Our target was a UvrD-like helicase C-terminal domain-containing protein from Acidimicrobiales, with this sequence: MTDEQSEKLDGLAEVVRSELDAVGAGNLAVIAADSQAEDIEGALERAGVEFGRPTRRGLDARVTVVPVGLVKGLEVDGAIVVEPARILREQAQGMRALYVALTRATKRVAVVHVEPLPAALCD

The starting binder was a nanobody, numbered here straight along its chain: QLQLVESGGGLVQAGGSLRLSCTASGSTDPMGWFRQGPGKEREFVAYISGSGGSTYYADSVKGRFTISRDNAKNTLYLQMNSLKSEDTAVYYCAAIKFSGGYADPVWGKGTRVTVSS

Structure prediction before any mutation:
Amino acid sequence: MTDEQSEKLDGLAEVVRSELDAVGAGNLAVIAADSQAEDIEGALERAGVEFGRPTRRGLDARVTVVPVGLVKGLEVDGAIVVEPARILREQAQGMRALYVALTRATKRVAVVHVEPLPAALCD
Amino acid sequence: QLQLVESGGGLVQAGGSLRLSCTASGSTDPMGWFRQGPGKEREFVAYISGSGGSTYYADSVKGRFTISRDNAKNTLYLQMNSLKSEDTAVYYCAAIKFSGGYADPVWGKGTRVTVSS
């Protein structure tokens, strides 16, 4: 993890708090490449943000960190998608995984990234 | 607000073909199709990039379904060939518009496809 990426993850808690305010009483998923989920959990824990993980009961907490491999069937009020380029690069059928992640929320999706957004999303 | 309207659903015999359309009220970035069968979760079907240059398909439809778009008409298509009973579902169009650090997903109301044997 680069210094720039580490600094971006340290700022993630601010984005989570802002998006929680935006969704009101709803729930929020923080979605990232499977390999990045633990780093995100660590950053939120250090910042004092309460979060959960996906369970067979669904989402138990207002904020849930969701590895992108587990987003099938998930529906949330808001989402934060972290590092689309990493999801595209690292996941099997990466573009499918990314598109599914970007369409999980019913209200809004924030995108947090250091790497440029993949051209396939923007073009 | 961006709006999506699907059309082209209906009843078709197994082995048959059907073409779905989705017209957007304005320009979009990527678009795609999802479907929800009876008692099932909504599942991904196909994706196409904003320019139309990149496409992706669920394994269950690969080789049978073709996604395409006509950006001059703001219209997305799904050509469905060799239809099977398991293709029975409500098909939803989804589009994304990116702006200012946000992705704005928009969904259509869906169009019903029933494949009879």

Every structure and every effect on binding was computed from a model of the interface, and none was measured.

The first step was Y47K. The binder's Tyr47 lay against the target's Met95 and Tyr99 and hydrogen-bonded to the backbone of Ala120. Applied to this binder, Y47K was predicted to be highly detrimental to binding. The variant could not be placed reliably on the target. Probably a flexible, charged lysine was a poor replacement for a ring among these largely nonpolar neighbours.

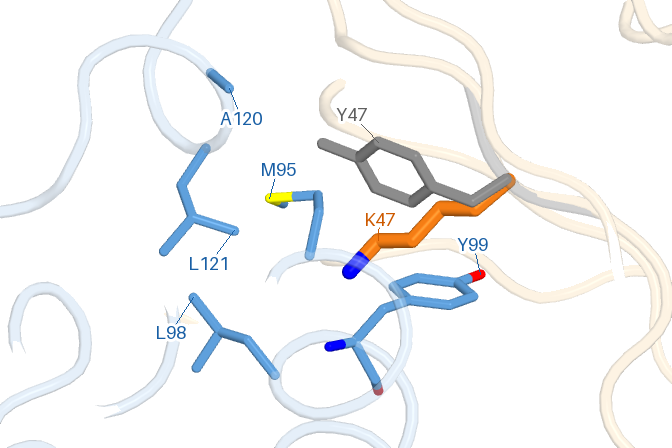
Y47K is overlaid on the earlier pose, with the old side chain gray, the new one orange, and target residues including Met95, Tyr99 and Ala120 blue. Throughout, dashed lines are the polar contacts of just the one model drawn; a bond that most other predictions lack is treated as absent in the text.

Next came P105G, at a binder proline that rested on the target's Thr103 and Val109. In this variant, the binder's predicted hold on the target was weaker. No trustworthy pose emerged, but glycine has no side chain to fill that space and may also have loosened the loop.

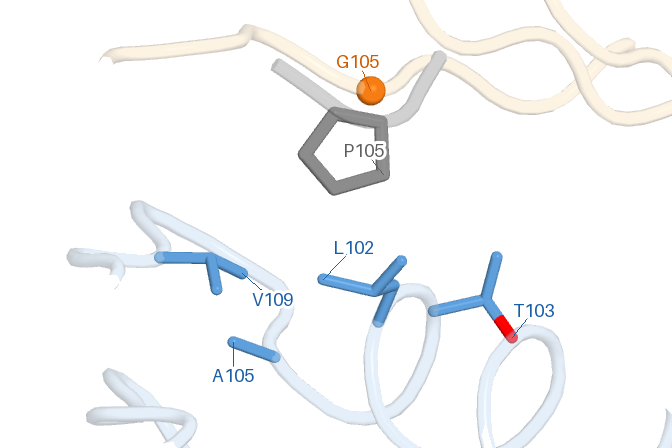
P105G is overlaid on the earlier pose beside the target's Thr103 and Val109.

Y102N replaced a binder tyrosine that hydrogen-bonded to the target's Glu19 and Arg108 and lay against both of them and Ala110. Carrying Y102N, the binder was impaired in modelled binding relative to the running best. Its placement was uncertain. Asparagine can form hydrogen bonds, but it presumably lacked the reach and broad face of the ring.

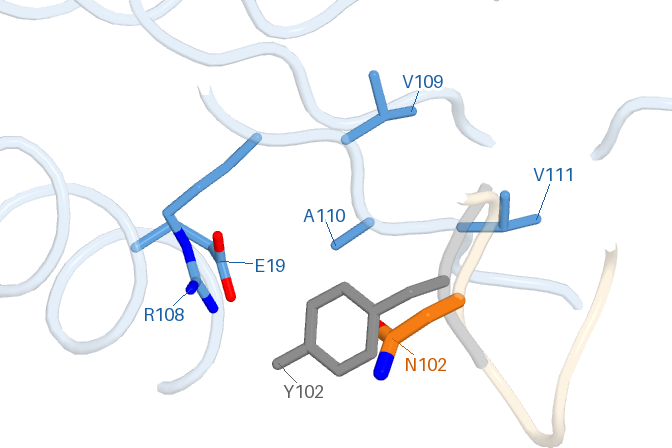
Y102N is shown with the target's Glu19, Arg108 and Ala110.

The following step paired P30Q with G50S. The binder's Pro30 sat against the target's Leu121, while Gly50 only grazed Ala120 and Asp123. When the pair was modelled, the complex was destabilized. With no dependable structure and both substitutions made together, the loss could not be assigned to either.

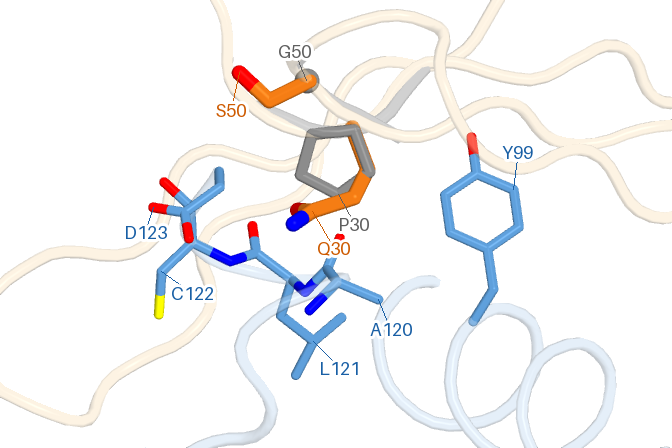
P30Q and G50S are overlaid on the earlier pose near the target's Ala120, Leu121 and Asp123.

P105Q returned to the proline lying on the target's Thr103 and Val109. Edited this way, the binder was expected to bind about as strongly, and the substitution was not kept. Gln105 still met Thr103 and hydrogen-bonded to the backbone of the target's Ala105, while the binder's Phe98 gained contact with Leu117. These additions may have offset the lost packing on Val109.

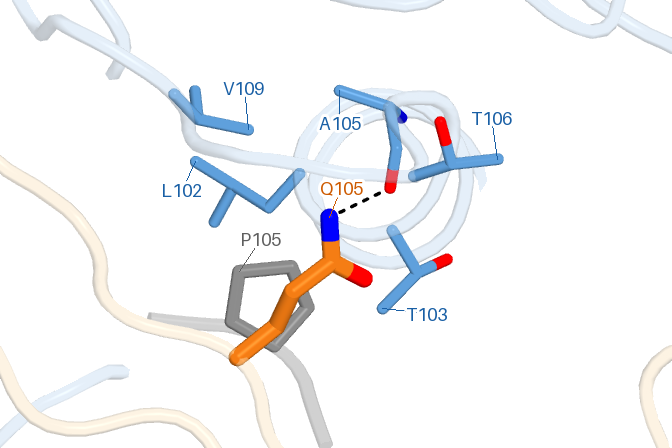
P105Q is shown with the target's Thr103, Ala105 and Val109.

Then D29Y came with P105N. The binder's Asp29 skimmed the target's Leu121 and Cys122, and Pro105 had its contacts with Thr103 and Val109. After both substitutions, the binder showed rough parity in predicted affinity with the running best, which remained the starting design. Tyr29 found no lasting partner. Asn105 touched Thr103 and bonded to the backbone of the target's Leu102, though the binder's Ile96 lost Thr103. Again an amide seemed able to stand in for proline, although its effect was not isolated.

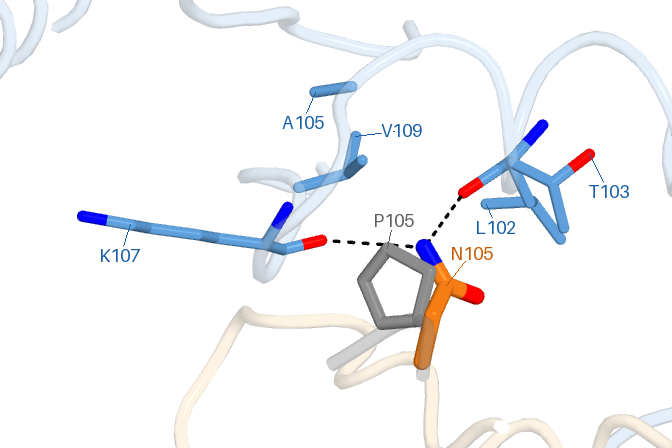
P105N is shown with the target's Leu102, Thr103 and Val109.

G32S added a side chain where the binder's Gly32 used its backbone to hydrogen-bond with the target's Tyr99. The substitution was predicted to be detrimental to binding. There was no reliable pose to inspect, but even a small side chain may have crowded the tyrosine as it approached the backbone.

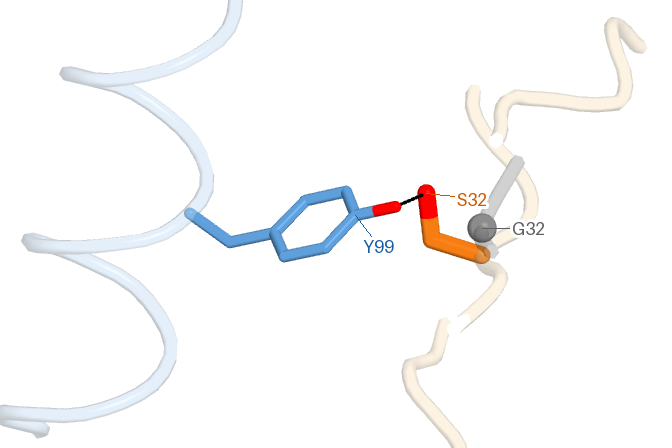
G32S is shown with the target's Tyr99.

Another step combined Y56F and G101N. The binder's Tyr56 leaned on the target's Met95, and Gly101 was bonded backbone to backbone with Val111. In this variant, the computed hold on the target was stronger, and it became the running best. Phe56 now touched Gln93 and Arg96 as well as Met95, and Asn101 preserved the backbone bond. Shedding the hydroxyl may have let the ring settle against the target's helix, but neither substitution was tried alone.

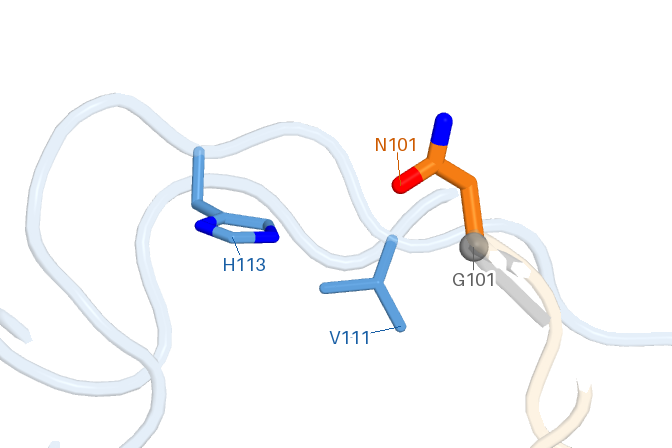
G101N is shown with the target's Val111 and His113.

On that design, G53S changed a binder glycine that only brushed Asp123, the last residue of the target chain. Carrying G53S, the binder was improved in predicted binding, and the serine was carried forward. Ser53 hydrogen-bonded to Asp123. A small hydroxyl donor suits an acidic partner, which plausibly explained the gain.

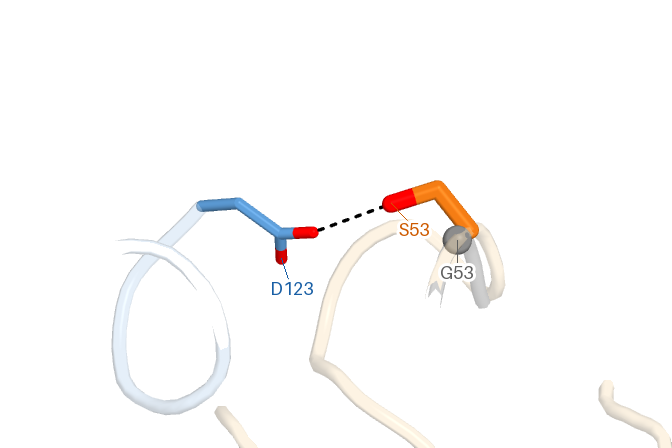
G53S is shown with the target's Asp123.

M31Y altered a binder methionine that had only glancing contact with the target's Tyr99. When it was modelled, the complex was greatly destabilized, and the binder had no well-defined position. So faint an original contact did not explain the loss; perhaps the rigid ring disturbed the binder's own loop next to Gly32.

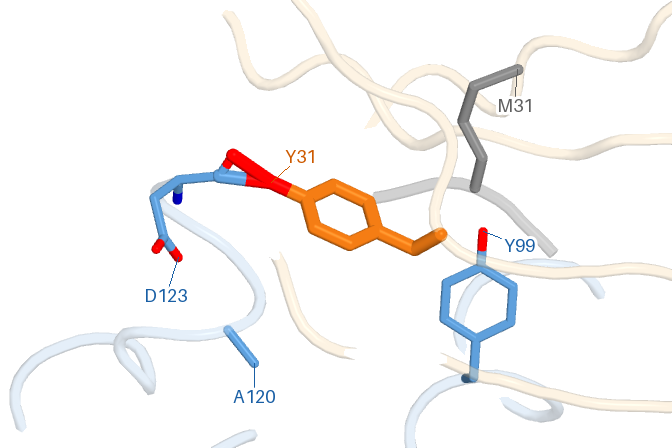
M31Y is shown with the target's Tyr99, Ala120 and Asp123.

G32W and G50K arrived together. The backbone of the binder's Gly32 bonded to the target's Tyr99, and that of Gly50 by now bonded to Asp123. So edited, the binder was expected to bind far less strongly. No credible pose was found. Large side chains probably obstructed these close backbone approaches, in keeping with the earlier serines at both positions, though their separate shares were unknown.

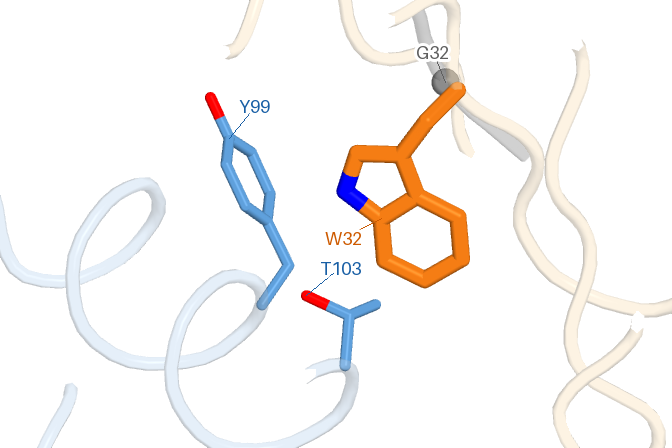
G32W is shown with the target's Tyr99 and Thr103.

S54G removed a binder side chain that lightly touched the target's Ala120. After it, the binder showed a loss in computed affinity relative to the running best. Gly54 made no persistent contact, and the binder's Ser49 and Gly50 lost their hydrogen bonds to Asp123. Contact with the target's Val100 also passed from Phe34 to Phe44. The serine may therefore have helped hold its loop in shape.

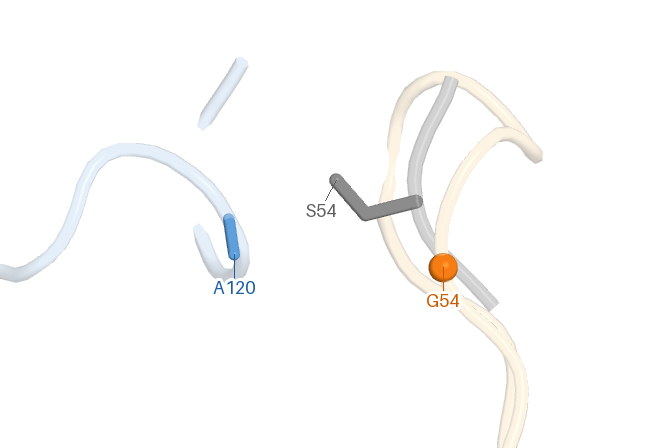
S54G is shown with the target's Ala120.

P30G then replaced the binder proline that sat against the target's Leu121. Applied to this binder, it was predicted to be beneficial, and it joined the running best. Gly30 scarcely reached Leu121, and the binder's Phe56 lost Gln93 and Arg96, so the contacts did not account for the gain. One possibility was that glycine freed the backbone leading into Gly32.

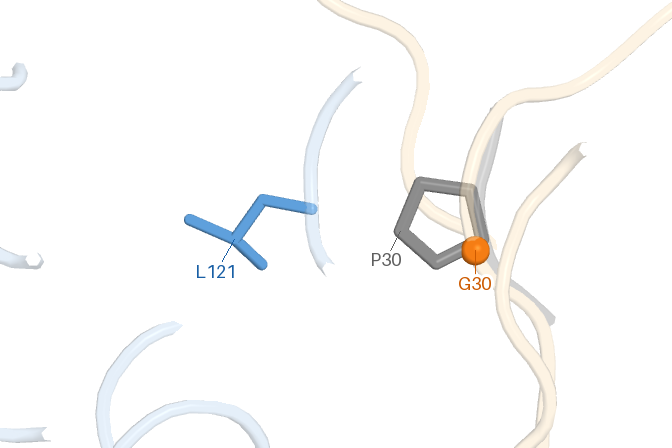
P30G is shown with the target's Leu121.

S51K changed a binder serine that hydrogen-bonded to the target's Asp123 through both backbone and side chain. In this variant, the modelled hold on the target was essentially unchanged, and serine stayed. Lys51 kept the backbone bond, lay along Asp123 and bonded to that residue's backbone. The binder's Ser53 gained a backbone bond to Asp123, while its Asp59 lost a bond to the target's Gln93. The changes apparently cancelled, despite the positive charge placed beside an acid.

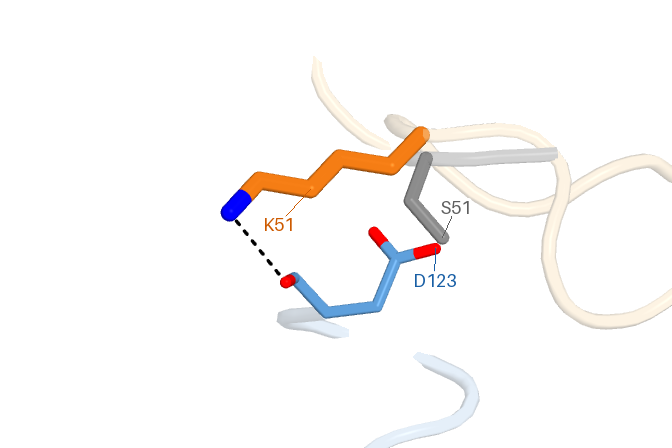
S51K is shown with the target's Asp123.

Y102S revisited the binder tyrosine, which still bonded to the target's Glu19 and Arg108 and covered Arg108 and Ala110. Carrying serine there, the binder was impaired in predicted binding. Ser102 merely grazed Val109 and Ala110. Taken with Y102N, this suggested that a polar group was not enough without a ring to provide packing and carry it out to the charged partners.

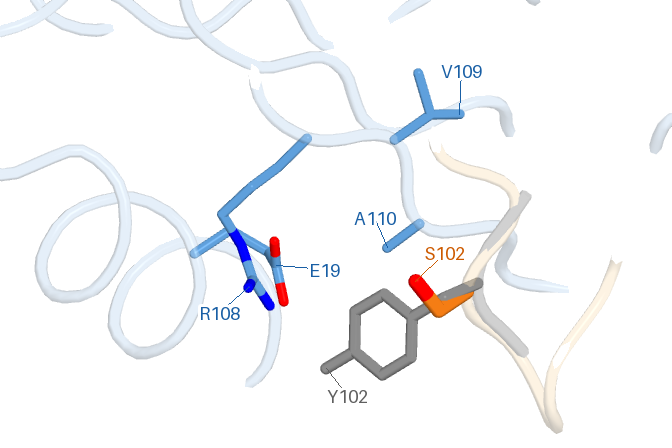
Y102S is shown with the target's Glu19, Arg108, Val109 and Ala110.

P105I put a branched side chain in place of the proline on the target's Thr103 and Val109. When it was modelled, the complex was severely destabilized. Ile105 touched Leu102 and Thr103, but no longer Val109, and the binder's Asp104 lost its hydrogen bond to the Val109 backbone. Isoleucine may have shifted the loop, and unlike glutamine or asparagine, its side chain could offer no hydrogen bond in return.

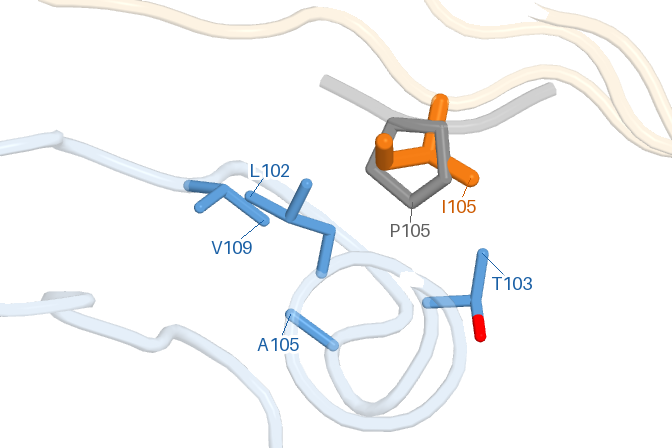
P105I is shown with the target's Leu102, Thr103 and Val109.

P105G was then tried on the current running best, where the proline had those same target contacts. With this substitution, the binder was expected to bind much less strongly. Gly105 had no stable contact, and Asp104 again lost its bond to Val109; new packing of the binder's Ser51 on Asp123 did not compensate. Proline probably both supplied contact and positioned its neighbour.

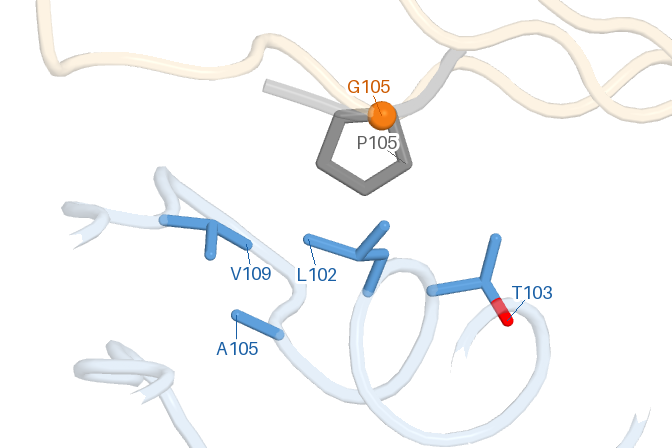
P105G is shown with the target's Leu102, Thr103 and Val109.

S49T added a methyl group to a binder serine that lay against the target's Ala120 and hydrogen-bonded to Asp123. After it, the binder showed a loss in predicted affinity. Thr49 kept Ala120 but lost the bond to Asp123, although the binder's Asp29 gained contact with Cys122 and Asn101 bonded to His113. The methyl may have turned the hydroxyl away from its partner.

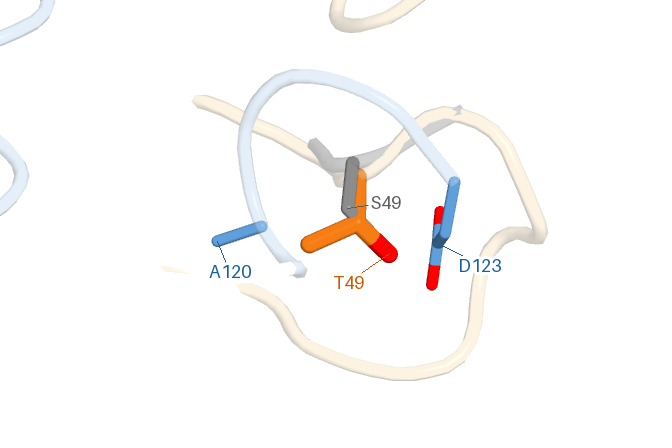
S49T is shown with the target's Ala120 and Asp123.

The best design overall thus carried P30G, G53S, Y56F and G101N. It was predicted to bind far better than the start, with moderate confidence in its interface, and its sequence was: QLQLVESGGGLVQAGGSLRLSCTASGSTDGMGWFRQGPGKEREFVAYISGSGSSTFYADSVKGRFTISRDNAKNTLYLQMNSLKSEDTAVYYCAAIKFSGNYADPVWGKGTRVTVSS

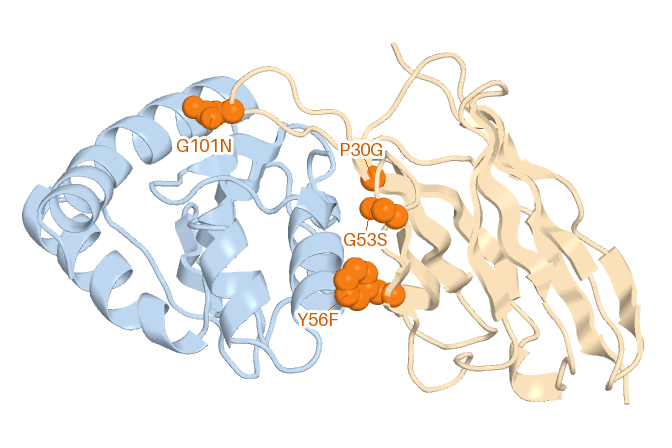
The whole final complex is shown with the target pale blue, the binder pale orange, and side chains that differ from the start as orange spheres.

So what did this target want from a binder? Over its helix from Met95 to Thr103, the predictions favored an aromatic and nonpolar surface, supplied by the binder's Phe34, Phe44, Tyr47, Phe56, Ile96 and Trp107, with Gly32 presenting bare backbone to the target's Tyr99. The binder's Phe98 covered the target's Leu117 and Leu121. Several of these positions were never varied, so their roles rested on modelled contacts alone.

Along the target's strand, the predictions favored hydrogen bonds from binder positions 101, 103 and 104 to the backbone of Val109 and Val111, a tyrosine at 102 reaching Glu19 and Arg108, and proline at 105, where amides were tolerated in the starting design. Around the target's Asp123, they favored small hydrogen-bonding residues: the binder's Ser49, Gly50, Ser51 and Ser53, apparently supported by Ser54. Glycine was preferred to proline at binder position 30.

In the binder, the predictions argued against lysine at 47, tyrosine at 31, side chains at 32 and possibly 50, short polar residues at 102, glycine or isoleucine at 105, threonine at 49 and glycine at 54.